Client: The target is type III pantothenate kinase from Eubacteriales: MILAIDIGNTTVTLGGVRTAPQQAYSLEFTARIDINHTWSASQYESAIEQLFEDKNLSPSDFQGVIISSVVPSVLTLLQECVRNLFGTEPLLVTSKSDLGMTFSIPEPEKVGRDRLVDAAWAAAHYPLPVITVDLGTATTFNVIRENSVFCGGAIAPGLDMGLGALSERTAQLPRLDLQIPKRIIGRNTEECILSGTIVGMAAMLDGMVQRIEAELGSPATLILTGGAARFVEPLVLHPHIYDPNLLLKGLAFLCERNCAN

The starting nanobody is: QVQLVESGGGLVQAGGSLRLSCAASESLSSFNKMGWFRQAPGPEREFVATIVISDGKTYYRNSVKGRFTISRDNAKNTVYLQMNNMKPEDTAVYYCAALDKGFQNFSENSSYWGQGTQVTVSS

Structure prediction before any mutation:
Amino acid sequence: MILAIDIGNTTVTLGGVRTAPQQAYSLEFTARIDINHTWSASQYESAIEQLFEDKNLSPSDFQGVIISSVVPSVLTLLQECVRNLFGTEPLLVTSKSDLGMTFSIPEPEKVGRDRLVDAAWAAAHYPLPVITVDLGTATTFNVIRENSVFCGGAIAPGLDMGLGALSERTAQLPRLDLQIPKRIIGRNTEECILSGTIVGMAAMLDGMVQRIEAELGSPATLILTGGAARFVEPLVLHPHIYDPNLLLKGLAFLCERNCAN
Amino acid sequence: QVQLVESGGGLVQAGGSLRLSCAASESLSSFNKMGWFRQAPGPEREFVATIVISDGKTYYRNSVKGRFTISRDNAKNTVYLQMNNMKPEDTAVYYCAALDKGFQNFSENSSYWGQGTQVTVSS
């Protein structure tokens, strides 16, 4: 299988992805390591070794290792971990990687690595045009046209960021955990916050997809993913596919595309 | 079929040295990497040292850095592991491995494996 590593702003996500010819990729495990800016490479290495021990895994269970990162300092540490544990250099996702896409935007290097991964998987595995919406730390829209052309998208605050902003920027509003509200017209402050945040996100998603399809001049396949998608997906009115493992499968897909040569 | 033949295993005193050899049945240039792995009773097979054939870059497990050296002789299709200042913890069956060019990391499905050679370090 492939070891897929996503280094986000707050967590390192690890996944083991079993790849098979003519079969859907299967996610064998996931794990998360919180980013700690005081940790050395050896502390991350010990955490990965413990994770492997707990799951009866070894470095030889993986035919490849790929990293997507938005945090350069942690990337350097994780590269050292992979060298020490596997005796190999991990693959890194860039806009220069073999993504199976071309770009119609001016600066592909500035697109977040996680967005490139989501887009690459969707472009290869779903009917085009395709729109991916990743409900993570940020809410990101990626638009891929016919002939696998990445033509841009949109970026909005994520759900948790929105809830945090309400509690931090007002004296009266509580900090809340995500949960699907029982009603749209809230009857107390908590219900009003959850409705505005979660139902509002679903409504914004529907409206954005409708406007993007109008700009494309055709319907598009809509794919929803990301850690917060389970709260929003049931409320989305536009026909869609929910793929919670898009990023990790995308990483494994890119690992195989870029290792074969 | 690719064949890898290890030799040079045996008994050595703690602090001693031993050199392993791995003869490949074809040119080393047909592989992405070559490596040495070891397996002690109980624990899983672990990497010891690897070498990238195209550029000669080497990688070592932390516990062997400074004591072990991987090298190659392309003319003889042979990879070596020089093991110095050996410790009882180095006692294991040592395996040579060759990584197929289509793969990035050694695994059962990506690699050719030798039969192994026993190395025993007495205290």
């Amino acid at each position: 299988m492939i070891l897929a590593i996503d280094i986000g702003n707050t967590t390192v996500t690890l996944g083991g992805v079993r790849t098979a010819p003519q079969q859907a990729y299967s996610l064998e495990f996931t794990a998360r390591i919180d980013i700690n800016h005081t940790w050395s490479a050896s502390q991350y290495e010990s955490a990965i070794e413990q994770l492997f021990e707990d799951k009866n895994l070894s470095p030889s269970d993986f035919q490849g290792v790929i990293i997507s990162s938005v945090v350069p300092s942690v990337l350097t540490l994780l590269q050292e971990c992979v060298r020490n544990l596997f005796g190999t250099e991990p693959l890194l996702v860039t806009s220069k990687s073999d993504l199976g896409m071309t770009f119609s935007i001016p600066e592909p290097e500035k697109v977040g690595r996680d967005r490139l991964v989501d887009a690459a998987w969707a472009a290869a595995h779903y009917p085009l045009p395709v729109i991916t919406v990743d409900l993570g730390t940020a809410t990101t829209f990626n638009v891929i046209r016919e002939n696998s052309v990445f033509c841009g998208g949109a970026i909005a605050p994520g759900l948790d960021m929105g809830l945090g902003a309400l509690s931090e920027r007002t004296a009266q509003l509580p900090r809340l955990d995500l949960q699907i509200p029982k009603r749209i017209i809230g009857r107390n402050t908590e219900e009003c916050i959850l409705s505005g945040t979660i139902v509002g996100m679903a409504a914004m998603l529907d409206g954005m997809v409708q406007r993007i399809e109008a700009e494309l001049g055709s319907p598009a396949t809509l794919i929803l993913t990301g850690g917060a998608a389970r709260f929003v997906e049931p409320l989305v009115l536009h026909p869609h596919i929910y793929d919670p493992n898009l990023l990790l499968k995308g990483l494994a897909f890119l690992c195989e595309r870029n290792c074969a040569n | 079929q690719v064949q890898l033949v290890e030799s040079g295993g045996g008994l050595v005193q703690a602090g001693g040295s031993l050199r392993l050899s791995c003869a490949a049945s074809e040119s080393l240039s047909s592989f992405n990497k070559m490596g040495w792995f070891r397996q002690a009773p109980g624990p899983e097979r672990e990497f010891v040292a690897t070498i990238v054939i195209s550029d000669g870059k080497t990688y070592y497990r932390n516990s062997v850095k400074g004591r072990f050296t991987i090298s190659r002789d392309n003319a003889k299709n042979t990879v070596y592991l020089q093991m110095n200042n050996m410790k009882p913890e180095d006692t294991a069956v040592y395996y040579c491995a060759a990584l197929d060019k289509g793969f990035q990391n050694f695994s059962e499905n990506s690699s050719y494996w030798g039969q192994g050679t026993q190395v025993t370090v007495s205290s």

Consultant: Every structure and outcome here is a prediction from a modeled complex, not a measurement.

Client: The first trial is G102L in the binder's CDR3, numbering sequentially along each chain. Gly102 only grazes the target's Cys259 and Ala260. What does leucine do?

Consultant: It ranks far lower than the starting design, with no reliable binding pose. Glycine may allow a loop shape or a close approach that leucine cannot.

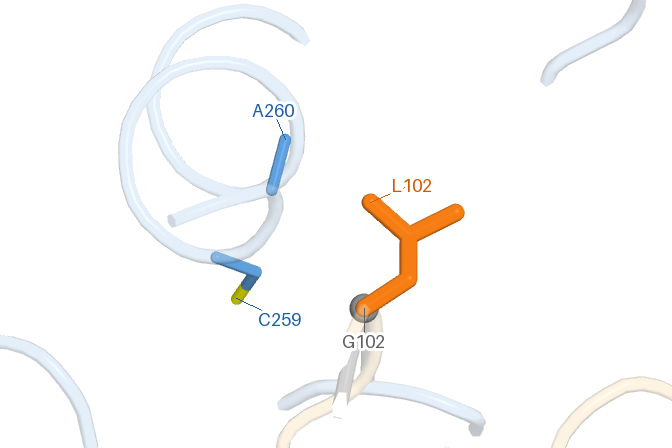
G102L overlaid on the starting pose near Cys259 and Ala260, with the old side chain gray, the new one orange and target residues blue. Dashes in these pictures mark polar contacts in a single prediction; the text counts only contacts that most of the models share.

Client: What about Y59H in CDR2? Tyr59 rests against the target's Arg83 and Gly87.

Consultant: That ranks lower. Histidine keeps those contacts, and binder Lys57 gains a salt bridge to target Glu89, but binder Gln104 loses touch with target Cys259. The smaller, more polar ring may cover this patch less well.

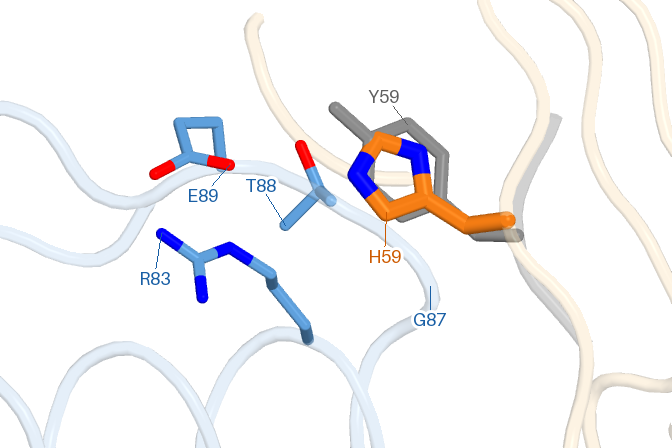
Y59H with target Arg83, Gly87, Thr88 and Glu89.

Client: And G102Q, at the glycine skimming target Cys259 and Ala260?

Consultant: It also ranks lower, though less severely than leucine. Glutamine merely brushes Cys259, so it probably costs glycine's freedom while adding little.

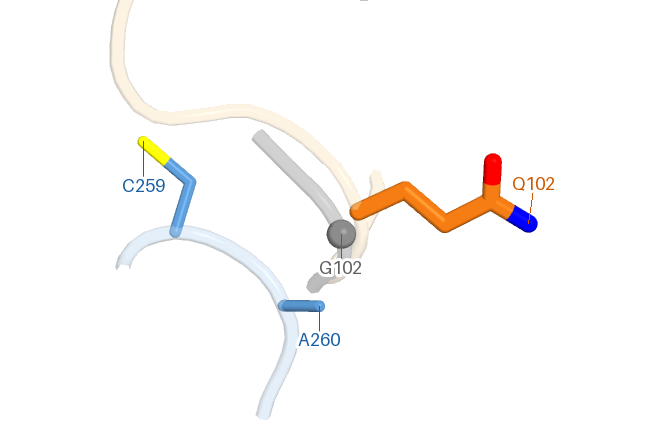
G102Q with target Cys259 and Ala260.

Client: How does Y59K fare, replacing the ring on target Arg83 and Gly87?

Consultant: Far lower, and the binder's placement becomes uncertain. Lysine has no flat face to pack with and would bring positive charge near Arg83, which may explain why it does worse than histidine.

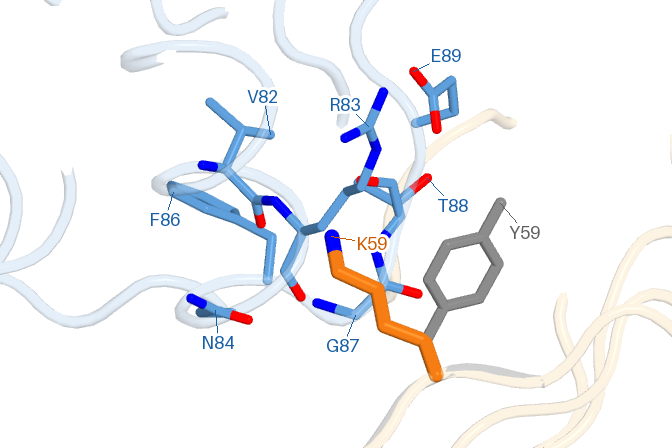
Y59K overlaid on the starting pose near target Arg83, Asn84, Gly87 and Glu89.

Client: Next is Q104F in CDR3. What does Gln104 touch, and what happens?

Consultant: It packs against target Gly64, Val65 and Cys259 and hydrogen-bonds to the backbone of Val65 and Glu89, while its own backbone bonds with Gln63 and Thr88. Phenylalanine ranks far lower, without a dependable pose. Its ring cannot replace the amide's hydrogen bonds, a likely cause.

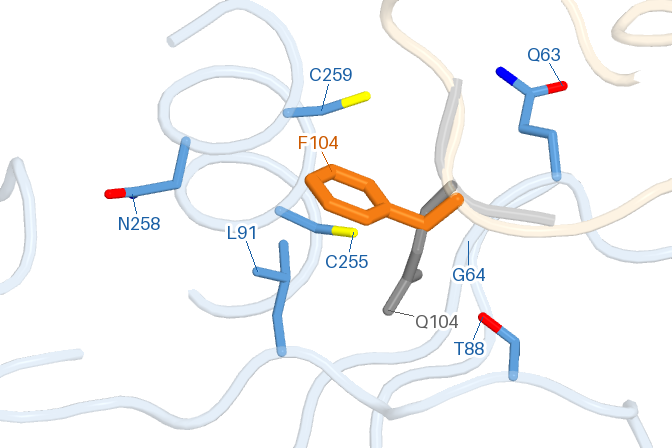
Q104F with target Gln63, Gly64, Thr88, Leu91 and Cys259.

Client: What about K33A in CDR1, where Lys33 hydrogen-bonds to target Thr88?

Consultant: This ranks higher and becomes the current lead. Ala33 makes no lasting target contact, so the contacts don't explain the gain. Perhaps confining a long, charged side chain costs more than its hydrogen bond returns.

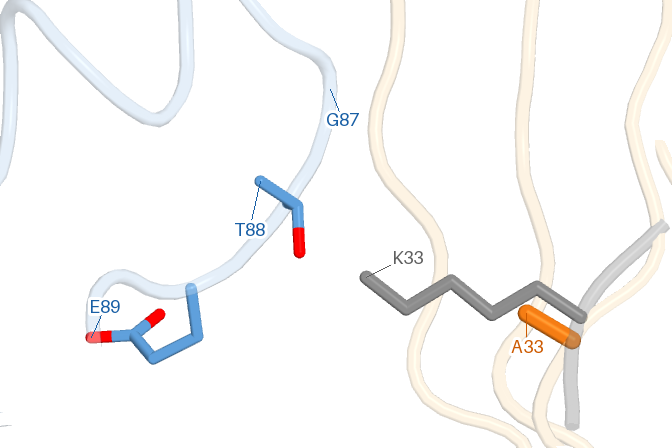
K33A with target Gly87, Thr88 and Glu89.

Client: With K33A carried forward, how does G102Y do? Gly102 now lightly touches target Cys259, Ala260 and Asn261.

Consultant: It ranks lower than the current lead, although tyrosine packs against Asn261. Size alone cannot be the issue, since leucine suffers more. All three replacements restrict the backbone, which may be their shared cost.

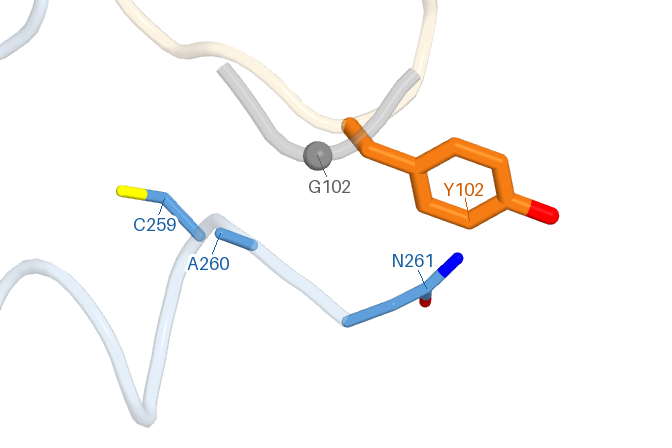
G102Y with target Cys259, Ala260 and Asn261.

Client: And Q104V? In the current lead, Gln104 keeps its hydrogen bonds and lies against target Gly64, Val65 and Leu91.

Consultant: Valine ranks far lower and yields no convincing complex. With small and large nonpolar side chains both faring badly, the missing amide looks more important than bulk.

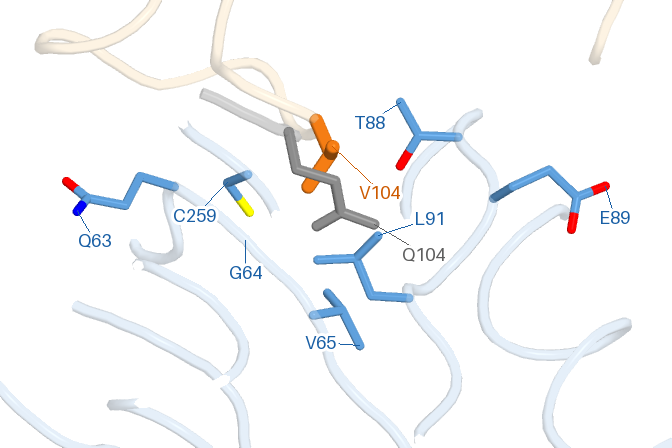
Q104V with target Gly64, Val65, Glu89 and Leu91.

Client: Phe103 in CDR3 leans on target Gln63. What comes of F103N?

Consultant: The design ranks far lower. Asn103 has no stable target contact, and binder Gln104 loses its backbone hydrogen bonds with target Gln63 and Thr88. Binder Asn105 trades packing on Thr88 for a hydrogen bond, and Phe106 moves against Thr88. The ring may brace the loop.

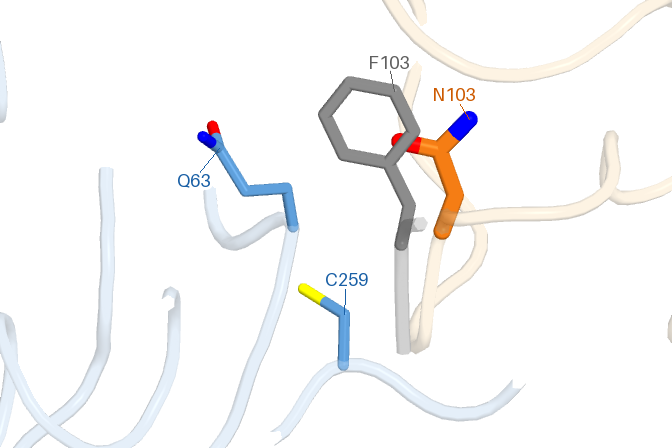
F103N with target Gln63 and Cys259.

Client: How about F103H, putting a different ring in place of the one on target Gln63?

Consultant: That too ranks far lower. Histidine doesn't stay on the target, and binder Gln104 again loses its backbone bond to Thr88. The Lys57 salt bridge appears and Asn105 hydrogen-bonds to Thr88, without compensating. Phenylalanine's larger, nonpolar face seems to matter.

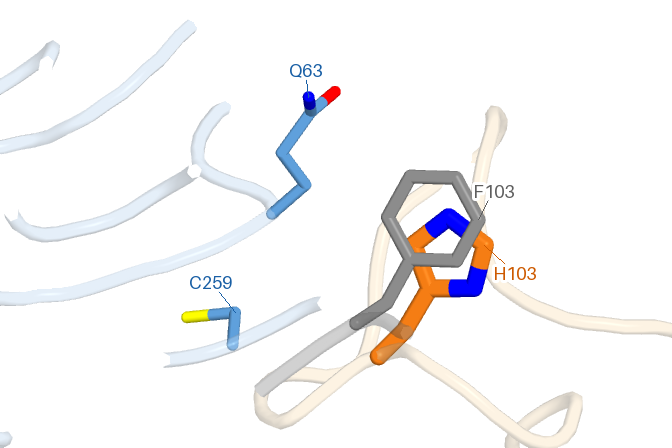
F103H with target Gln63 and Cys259.

Client: Now Q104N, shortening the side chain that reaches the target backbone at Val65 and Glu89?

Consultant: It ranks higher, so the current lead now carries K33A+Q104N. Asn104 keeps the hydrogen bonds to Val65's backbone and to Thr88 and packs against Gly64 and Cys259, giving up the bonds to Gln63 and Glu89 and the packing on Val65 and Leu91. Binder Asn105 now contacts target Val65, and binder Ser110 meets target Gln63. A shorter amide may let the surrounding loop settle closer.

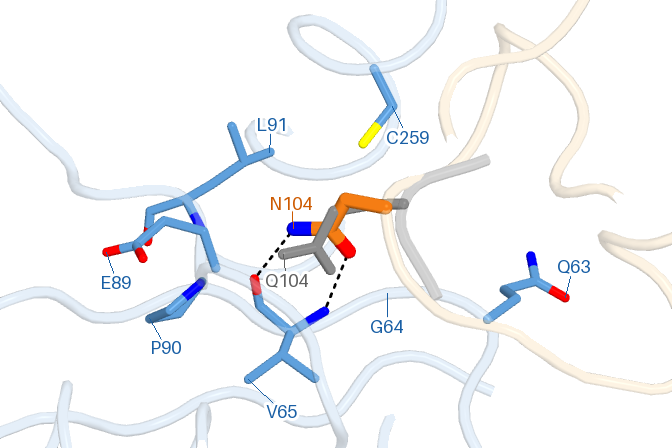
Q104N with target Gln63, Gly64, Val65, Glu89 and Cys259.

Client: What does S107T do? Ser107, in CDR3, sits against target Gln63.

Consultant: It ranks far lower than the current lead. Threonine touches both Ser60 and Gln63 on the target, but binder Phe103 leaves Gln63, and Asn104 loses its hydrogen bonds to Val65 and Thr88. The extra methyl group apparently nudges the loop out of position.

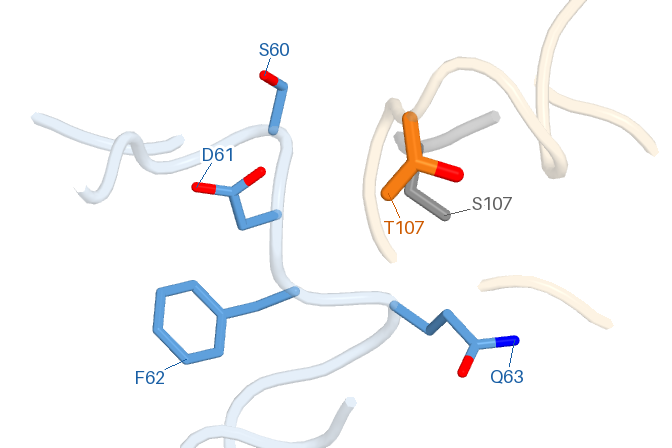
S107T with target Ser60, Asp61, Phe62 and Gln63.

Client: And F106Q in CDR3? Phe106 has only glancing contact with target Pro59, Ser60 and Phe62.

Consultant: Glutamine ranks far lower, leaving the pose unresolved. Such faint contacts don't account for that. The ring may support the nanobody's own loop structure.

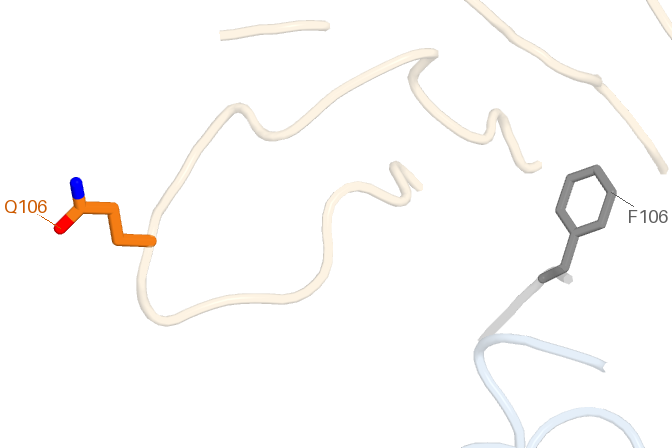
F106Q overlaid on the current lead's pose, with no target residue close enough to be drawn.

Client: What about N104L? Asn104 lies on target Gly64 and Cys259 and hydrogen-bonds with Val65 and Thr88.

Consultant: The result ranks far lower. Leucine packs against target Leu91 and Cys259 but forms neither hydrogen bond. Other contacts shift, with binder Asn105 losing its packing on Val65 and Thr88, and framework Asn62 its bond to target Glu45. Leucine roughly matches asparagine's shape, so polarity is the likely difference.

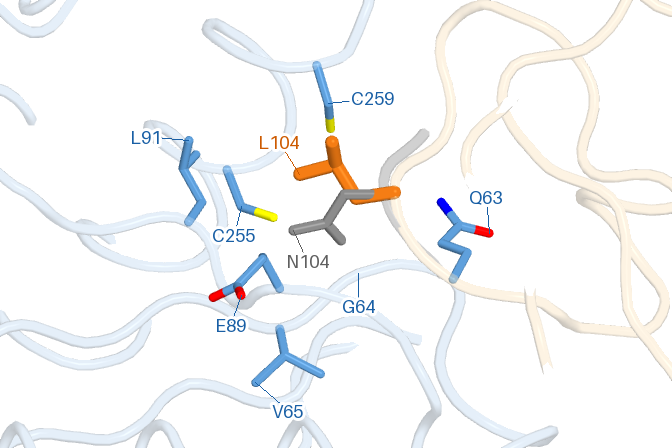
N104L with target Gly64, Val65, Leu91 and Cys259.

Client: Then N104I, replacing that same amide beside target Gly64 and Val65?

Consultant: Isoleucine ranks far lower, and no trustworthy pose emerges. It would leave Val65's backbone without a side-chain partner, and its branch near the main chain may also strain the loop.

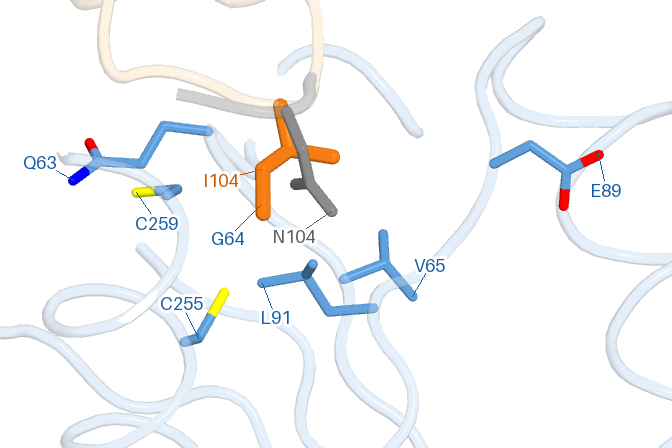
N104I with target Gly64, Val65, Leu91 and Cys259.

Client: Ser110, in CDR3, touches target Gln63. How does S110L turn out?

Consultant: It ranks far lower, with no clear docking arrangement. Binder Phe103, Asn105 and Ser107 already gather around Gln63, so leucine may crowd them.

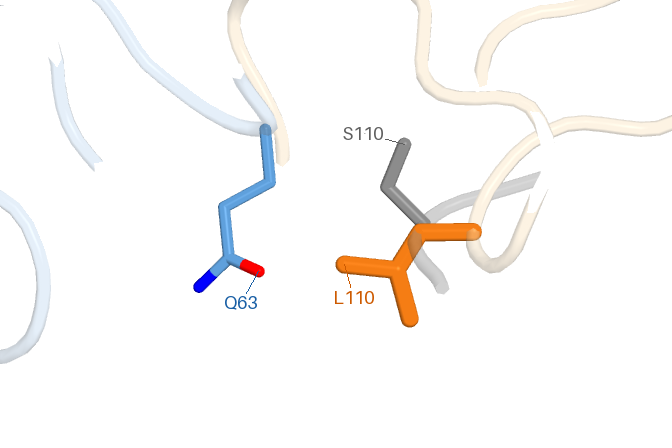
S110L overlaid on the current lead's pose near target Gln63.

Client: And N104Y, exchanging the amide bonded to target Val65's backbone for a ring with a hydroxyl?

Consultant: Tyrosine ranks far lower and leaves the binding mode in doubt. It can hydrogen-bond, but its hydroxyl probably sits too far out, on too bulky a ring, to substitute for the amide.

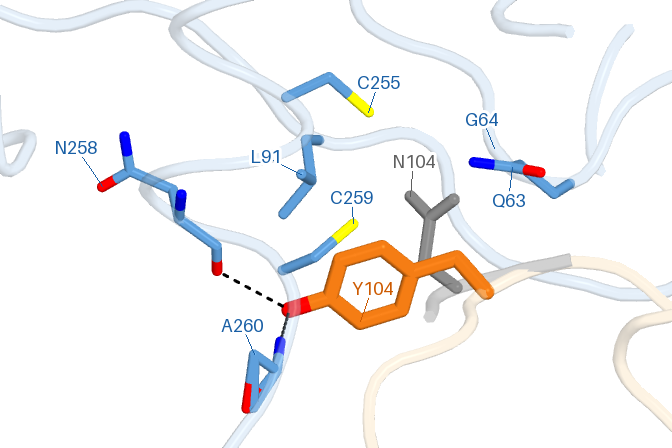
N104Y with target Gln63, Gly64, Leu91 and Cys259.

Client: Which design is best overall?

Consultant: K33A+Q104N, which ranks far higher than the start and has a confidently predicted interface. Its sequence is: QVQLVESGGGLVQAGGSLRLSCAASESLSSFNAMGWFRQAPGPEREFVATIVISDGKTYYRNSVKGRFTISRDNAKNTVYLQMNNMKPEDTAVYYCAALDKGFNNFSENSSYWGQGTQVTVSS

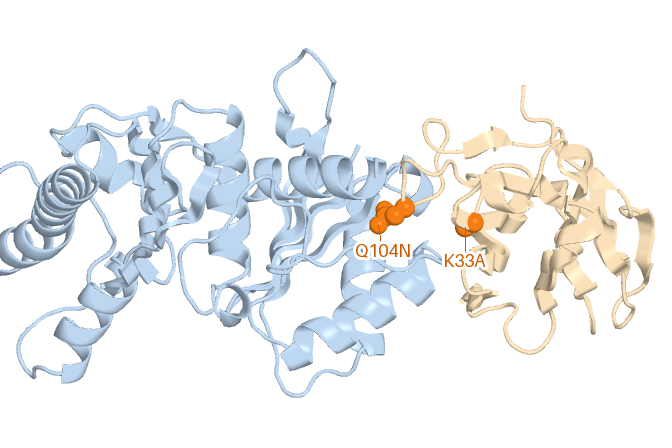
The final complex, with the target pale blue, the binder pale orange and the substituted side chains as orange spheres.

Client: So what does this target want from a binder?

Consultant: The predictions favor a CDR3 that hydrogen-bonds to the target's backbone. Binder position 104 does best with a short amide reaching Val65, while every hydrophobic or aromatic replacement tried ranks far lower. Asn105, never varied, bonds to the backbone of target Pro59, Phe62 and Gln63. Around them, the predictions favor phenylalanine at 103 and 106, small serines at 107 and 110, and glycine at 102.

On the neighboring patch, from target Arg83 to Glu89, binder position 59 prefers tyrosine to histidine or lysine, and position 33 prefers alanine to lysine. Binder Phe47, Thr50 and Lys65 also contact this patch, while Glu44 and Asn62 bond to target Ser58 and Glu45, though none of these is varied.

The changes to avoid are removing the amide at 104, swapping the phenylalanines for polar residues and adding bulk around target Gln63. Here, extra contacts appear to be worth little if they disturb the loop's fit to the target backbone.